# Designing a minibinder for RNA polymerase subunit sigma-70

The starting design is a 92-residue minibinder that rests its second and third helices against a helical surface of its target, RNA polymerase subunit sigma-70 from Planctomycetia.

Target sequence: MGSVFNVKDDAQLVRDAQAGDADALGQLIERYQDRLYRCMIQVIGSPHEALDVLQDTFIQMLGKIDTLKDPQHFFTWLYRIAFNRAMTKQRNKRPTVSIDHENSNLAHEVEDTQPAADEQLQSDELQRQVLAAVARLDEPFRQVIILREMEDLDYETIAEILEVSVGTVRSRLHRARSQLRDAIRIDM

Starting design: MKREELLELYEEIAEAFETDDVSSAEYRWALFILRLAFRYVLQNGHLSPRIKRLLVNLLRRMEKLLEENGLWKNPTAKEKFKKFIEVFEELR

Modelled complex:
């Protein structure tokens, strides 16, 4: 929820942006840029590549926003664009190298997000272990865990973003959770 | 060429924003929109008039926002930002 004086829901901002209102368009980008960036860091494992995907996603949004027929679906539509671009980037990488790279990047990103005083993450050693374990998951499992646990999305929305069945989401979450439990138990 | 001029302007503006202590959300936002326009030019040999118009409008909004809040710390960066918009708008 934004400011009580300037808050518009996504649907209204989308309609205004489709009508050519640059202020509404800017508000949509501002509303989602940090959230989507943090999500893409976890999905991709590289801050540089996550920023590239974020920028490409908003370029695609600018070119396609007039085609969005249901403005209330803006979030799911935007995230689908982002995840499609992230998957394209991942397919262009060599898997062996990316596993080692992802572990290093995730550890650095966790340190960069710590709160100001008292290292709120010092009480969250388990959280650091969970994030590291998520980074080691194969891409399909990492994506569903991030969308479910970080974005708090229901199974149907996740299925729409990833363009898979709800059944696939459910089975991937089950397997991802099992792998995380095993990884955390071993490291503890 | 105009694309080369745009690259030079982008690099100078980005460097100036980093030097000017971009702790403010407005500076971060303006740099983000500047990068968006710049990457669009790099990714496309020909610019869609619609997307170009939307990006010009966003850039001018950022220019106005920084001016209205008294956030221009570097007069050279201000002039280069304005020039970036002009060069970008004239690209085809």
């Amino acid at each position: 929820m934004g400011s009580v004086f300037n808050v518009k829901d996504d649907a209204q901002l989308v309609r205004d942006a489709q009508a050519g209102d640059a202020d509404a368009l800017g508000q949509l980008i501002e509303r989602y840029q940090d959230r989507l960036y943090r999500c893409m860091i976890q999905v991709i494992g590289s801050p540089h590549e996550a920023l590239d995907v974020l920028q490409d996603t908003f370029i695609q949004m600018l070119g396609k926003i007039d085609t969005l027929k249901d403005p209330q679906h803006f979030f799911t539509w935007l995230y689908r664009i982002a995840f499609n671009r992230a998957m394209t980037k991942q397919r262009n990488k060599r898997p062996t190298v990316s596993i080692d790279h992802e572990n290093s990047n995730l550890a650095h990103e966790v340190e960069d997000t710590q709160p100001a005083a008292d290292e709120q993450l010092q009480s969250d050693e388990l959280q650091r272990q969970v994030l590291a374990a998520v980074a080691r998951l194969d891409e399909p499992f990492r994506q569903v865990i991030i969308l479910r646990e970080m974005e708090d999305l229901d199974y149907e929305t996740i299925a729409e973003i990833l363009e898979v069945s709800v059944g696939t989401v459910r089975s991937r979450l089950h397997r991802a959770r099992s792998q995380l439990r095993d990884a955390i138990r071993i490291d503890m | 060429m105009k694309r080369e001029e745009l690259l030079e302007l982008y690099e100078e503006i980005a460097e100036a924003f980093e030097t000017d202590d971009v702790s403010s959300a407005e500076y971060r936002w303006a740099l983000f929109i500047l990068r968006l326009a710049f990457r669009y030019v790099l990714q496309n040999g020909h610019l869609s008039p619609r997307i170009k118009r939307l990006l010009v409008n966003l850039l001018r909004r950022m220019e106005k926002l920084l001016e209205e809040n008294g956030l221009w710390k570097n007069p050279t960066a201000k002039e280069k930002f304005k020039k970036f918009i002009e060069v970008f708008e004239e690209l085809r």

All structures and outcomes here come from computation, and none from experiment.

Binder helix 2 reaches from target G26 to I59, while helix 3 lies near target A22, L25 and L62. Each variant makes replacements in the parent sequence, the best binder so far, and is compared with it.

## R39L and L54I

Binder R39 forms salt bridges with target D52 and D56, and binder L54 touches target L25. Can leucine and isoleucine do these jobs?

The variant is inferior by the score. I54 adds target A22 and L62, but L39 keeps only target Q55. The lost charge pairs probably outweigh the extra packing.

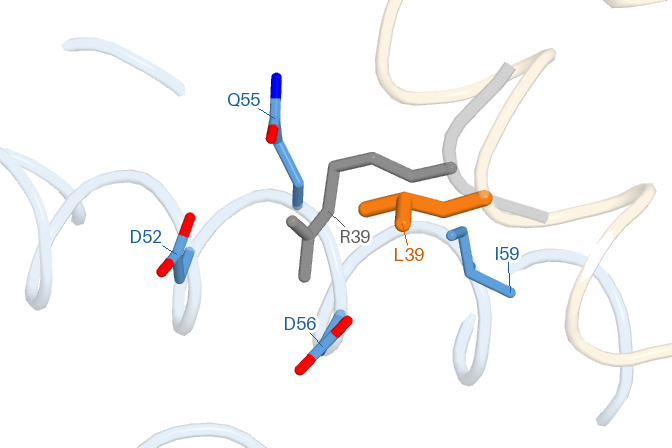
R39L near target D52, Q55 and D56, with the old side chain gray, the new one orange and target residues blue. In every panel, a dashed line is a polar contact in that particular model; the text counts only contacts that most of the models share.

## N57V and R61Y

Binder N57 rests against target A22, and binder R61 pairs with target D23. What if both become more hydrophobic?

Binding is predicted to be weaker. V57 and Y61 keep the same neighbors, but tyrosine cannot form the salt bridge, which may explain the decline.

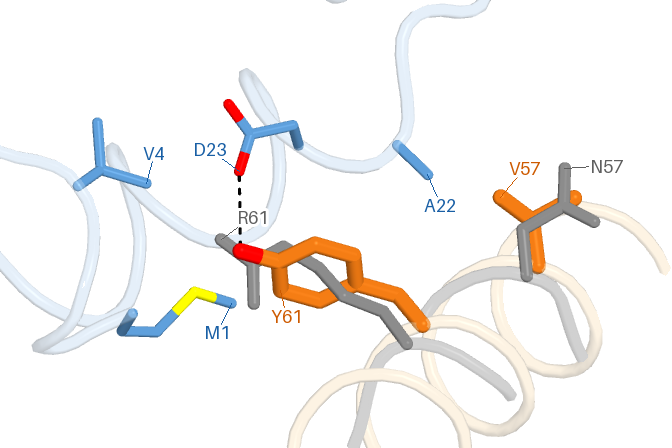
N57V and R61Y beside target A22 and D23.

## R39S and Q43E

Both old residues engage target D56, R39 by a salt bridge and Q43 by a hydrogen bond. How do serine and glutamate fare?

They are predicted to destabilize the complex. S39 only grazes the target, and E43 brings negative charge near D56, likely turning attraction into repulsion.

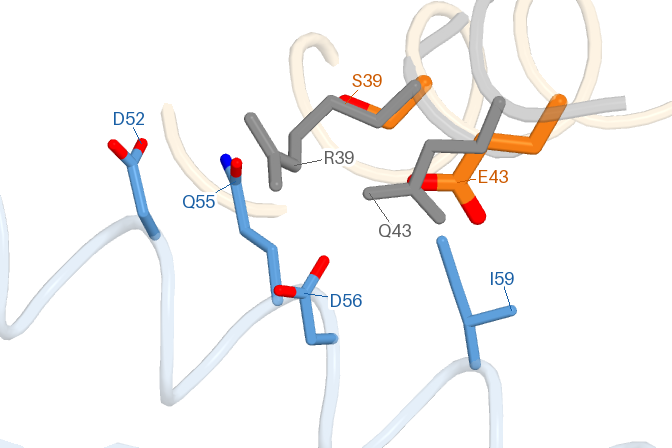
R39S and Q43E near target D52 and D56.

## F32Q and R39Y

Binder F32 sits among target I29, Q33, L54, Q55 and F58, while R39 holds the two aspartates. Can the ring move from one position to the other?

This variant is far inferior by the score, and its placement is uncertain. Losing hydrophobic packing and charge pairing together is a plausible cause.

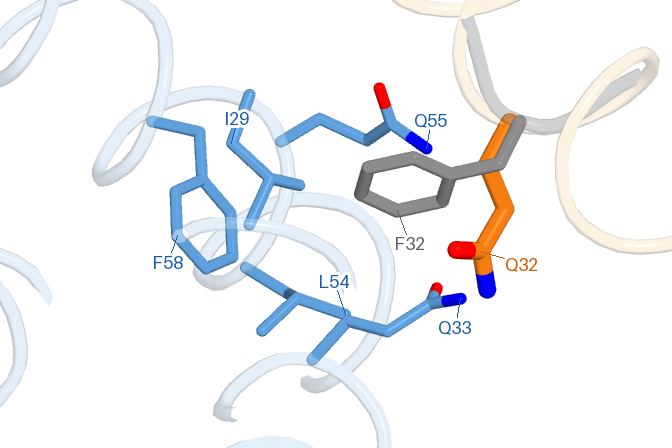
F32Q, laid onto the earlier design's pose, among target I29, L54 and F58.

## W29F and F32L

Binder W29 covers target G26, I29, E30 and Q33, next to the pocket F32 occupies. Will smaller hydrophobic residues serve?

The variant is predicted to bind more weakly. F29 keeps most of its neighbors, but L32 retains only target Q33, suggesting an underfilled pocket.

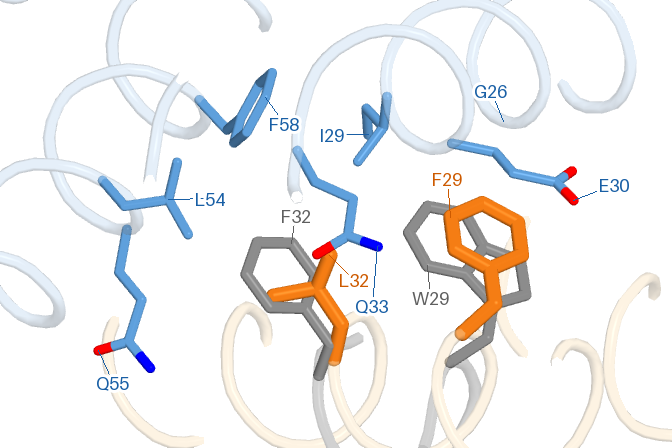
W29F and F32L near target I29, Q33 and F58.

## F32V and N57F

Valine replaces the ring beside target F58, and phenylalanine replaces the asparagine against target A22. Does the exchange balance out?

The prediction is a strongly destabilized complex with no reliable arrangement. Valine is probably too short for the pocket, though F57 may contribute.

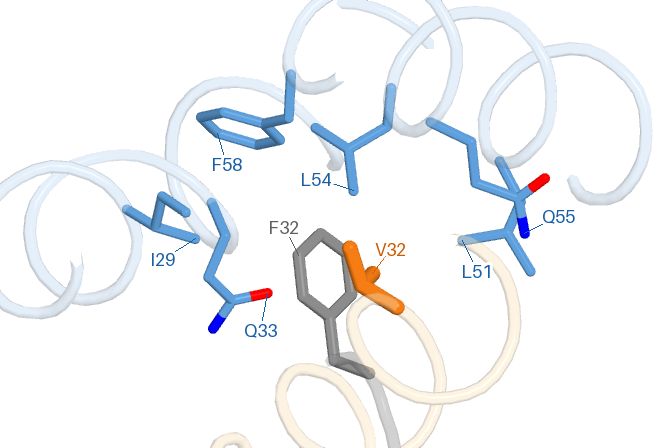
F32V among target I29, L54 and F58.

## S23V and A25H

Neither S23 nor A25, both in binder helix 2, steadily contacts the target. Can replacing them matter?

The variant is superior by the score and becomes the parent sequence. Neither new residue makes steady contact, but binder R35 now bonds with target D52 and Q55, and F32 gains a backbone hydrogen bond to Q55. The inferior R39L/L54I variant gained these too, so contacts leave the benefit unexplained.

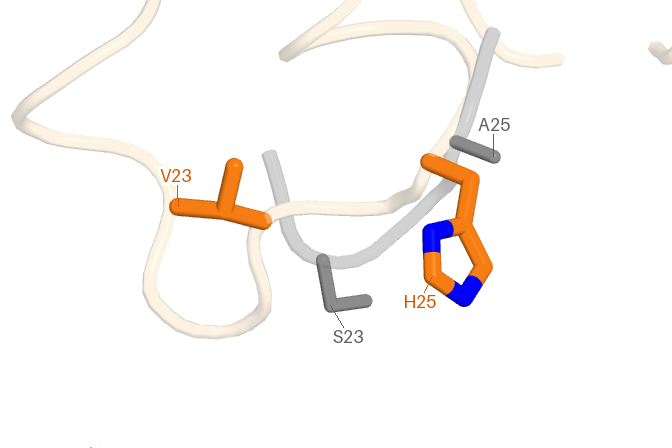
S23V and A25H, with no target residue close enough to draw.

## Y40F and L54Y

Binder Y40 leans on target I59, and binder L54 on target L25. What happens when one site loses a hydroxyl and the other gains a ring?

Predicted binding is much weaker. Y54 adds target L62, but F40 scarcely reaches I59 and binder R35 loses its hydrogen bond to target Q55. The bulkier Y54 may disturb the fit.

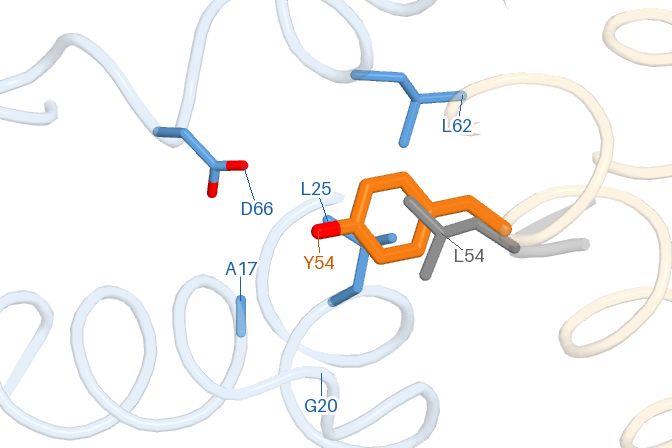
L54Y near target L25 and L62.

## R39M and L54P

Methionine replaces the arginine bridging target D52 and D56, and proline the leucine against target L25. Are they tolerated?

By the score, the variant is far inferior. M39 touches only target I59, and binder Q43 loses its bond to D56. P54 still meets L25 but probably strains helix 3, since proline lacks a backbone hydrogen-bond donor.

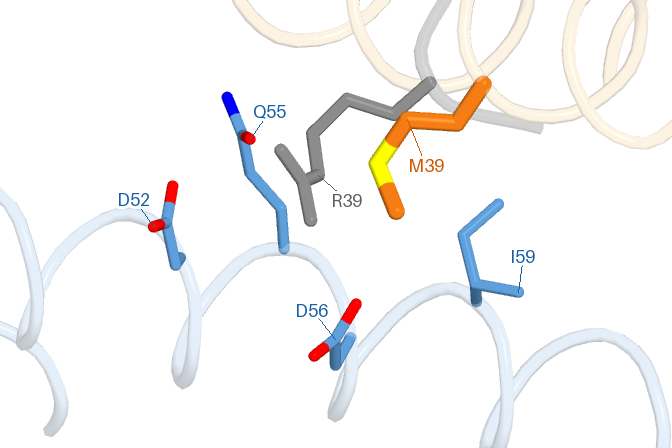
R39M near target D52, D56 and I59.

## E26R and W29M

Binder E26 has no steady partner, while W29 spreads from target G26 to Q33. What follows from a reversed charge and a slimmer side chain?

The pair is predicted to stabilize the complex and is carried forward. R26 forms a salt bridge with target E30, M29 touches only E30, and binder I33 reaches target I29. Better charge matching may help, though neither replacement is tested alone.

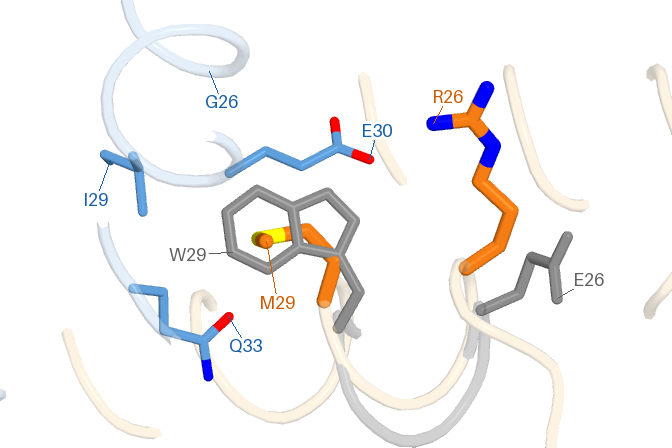
E26R and W29M near target G26, I29 and E30.

## R39K and N57M

Binder R39 still bridges target D52 and D56, while N57 now just brushes target A22. How do lysine and methionine compare?

The score is about level, so the parent sequence stays. K39 preserves both salt bridges and M57 settles against A22. Positive charge at 39 seems to matter more than arginine itself.

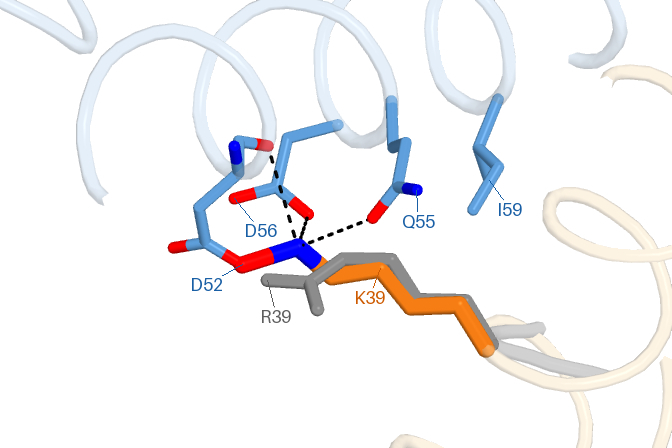
R39K beside target D52 and D56.

## F32M and L55Q

Binder F32 fills the pocket by target F58, and binder L55 touches target L62. Can flexible side chains stand in?

The variant is predicted to bind far more weakly and cannot be placed reliably. Methionine lacks the flat ring and glutamine is polar, so both hydrophobic contacts may suffer.

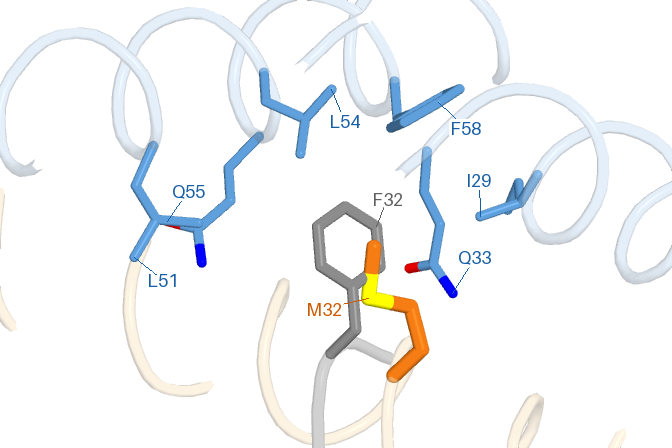
F32M among target I29, L54 and F58.

## L36T and R61L

Binder L36 lies against target Q55, F58 and I59, while R61 pairs with target D23. What do threonine and leucine bring?

Predicted binding is essentially unchanged, and the parent sequence is retained. T36 hydrogen-bonds to Q55 and keeps I59, while L61 touches D23 without a salt bridge. That bridge therefore looks dispensable here.

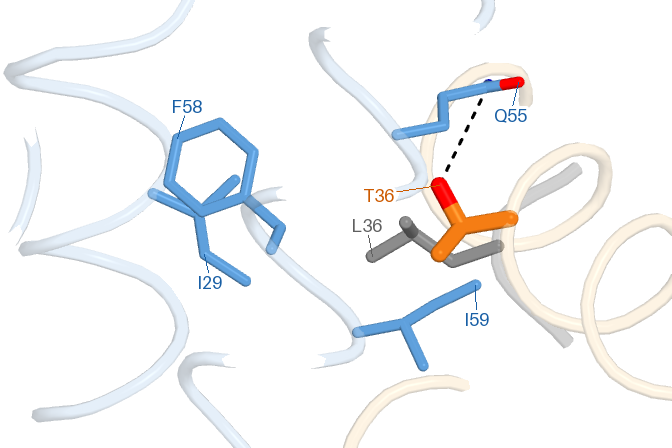
L36T near target Q55, F58 and I59.

## R28F and E90G

Binder R28 initially paired with target D34 but now has no steady contact, and neither does E90 in helix 4. What does removing both charges do?

The variant is predicted to bind more tightly and becomes the parent sequence. F28 meets target Q33 and L106, while G90 gains no partner. The added hydrophobic surface is the likelier cause, though it is not isolated.

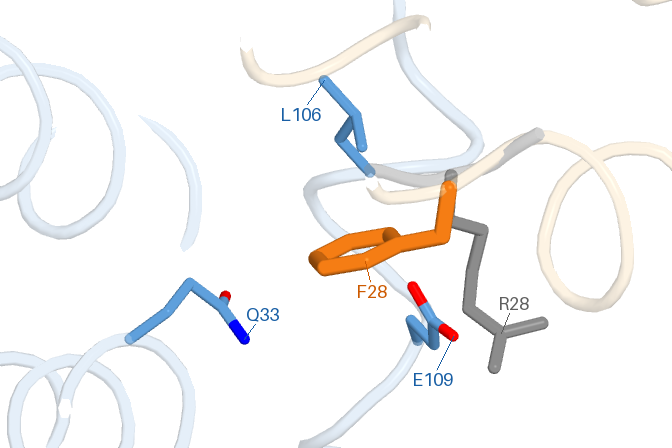
R28F near target Q33 and L106, with the old binder laid onto the new pose.

## F32L and Q43E

The pocket around binder F32 now includes target L51, and Q43 still bonds to target D56. How do leucine and glutamate fare in this setting?

They are predicted to destabilize the complex greatly. The binder shifts, L32 misses target I29 and L51, and binder R39 loses target D52. Poorer packing and repulsion between E43 and D56 probably combine.

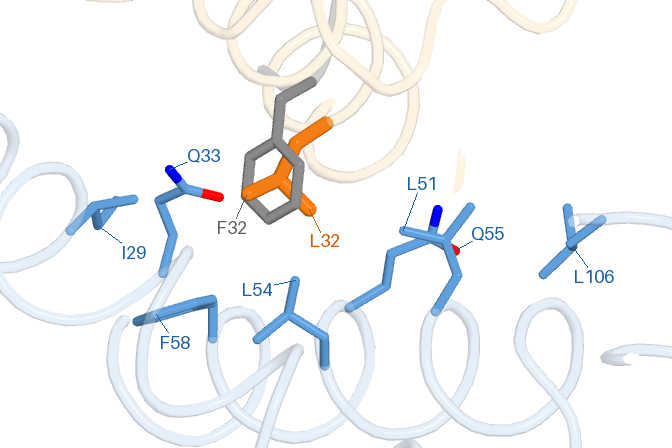
F32L among target I29, L51 and F58.

## Y10F and F32S

Binder Y10, in helix 1, has no steady contact, whereas F32 nestles among target I29, L51 and F58. Can phenylalanine and serine take their places?

The result is far inferior by the score. The binder moves, F10 stays off the interface, and S32 offers only a hydrogen bond to target Q33. That likely cannot repay an emptied pocket.

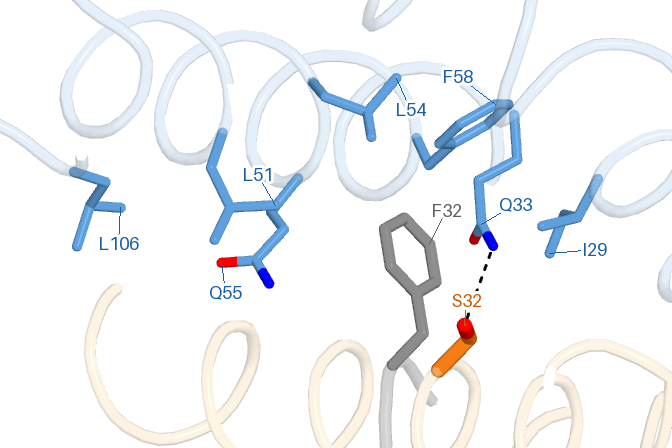
F32S near target Q33, L54 and F58.

## L54G and K73V

Binder L54 now touches target L25 and L62, while loop residue K73 has no steady partner. What do glycine and valine change?

Much weaker binding is predicted, with a shifted binder. G54 only skims target A22, and V73 makes no steady contact. Glycine probably both leaves a gap and loosens the helix.

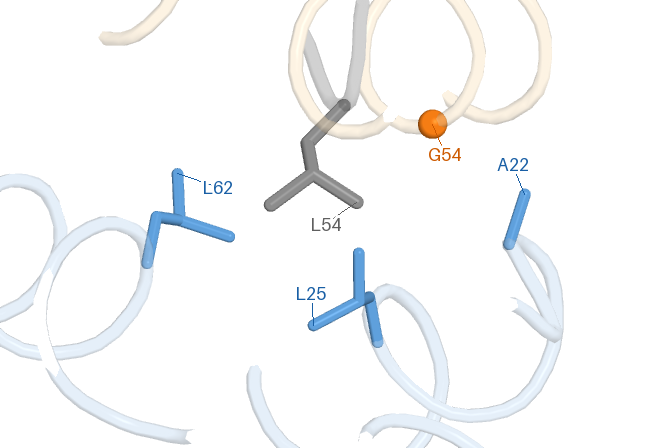
L54G near target A22, L25 and L62.

## What this target wants from a binder

The best design carries S23V, A25H, E26R, R28F, W29M and E90G. It is far superior to the start by the score, and its interface is predicted with confidence.

Final design: MKREELLELYEEIAEAFETDDVVSHRYFMALFILRLAFRYVLQNGHLSPRIKRLLVNLLRRMEKLLEENGLWKNPTAKEKFKKFIEVFEGLR

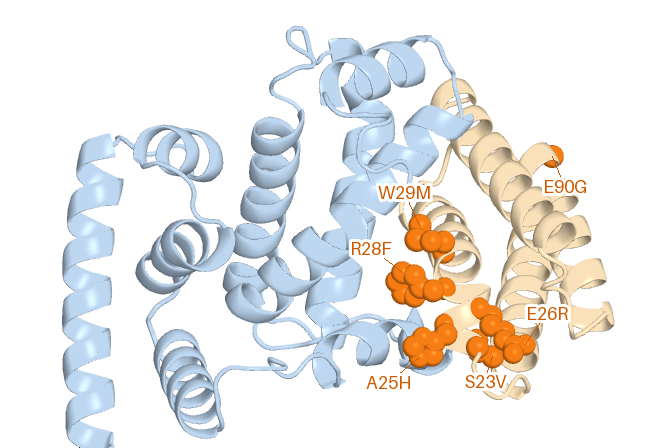
The final complex, with the target pale blue, the binder pale orange and side chains that differ from the start as orange spheres.

Replacements came in pairs, so single-position preferences are inferences. The predictions favor phenylalanine at binder 32, among target I29, L51, L54 and F58, as every variant replacing it was inferior. They also favor leucine at binder 54 and 55, against the patch formed by target L25 and L62. Hydrophobic binder residues F28 and L31 extend the interface to target L106, and F38 and L42 to target I99.

The acidic patch at target D52 and D56 favors arginine or lysine at binder 39, supported by R35 and a neutral hydrogen-bonding Q43. Binder positions 29, 36, 57 and 61 appear more forgiving.

The predictions argue against smaller or polar residues at binder 32, uncharged residues at 39, negative charge at 43, and glycine, proline or a bulky ring at 54.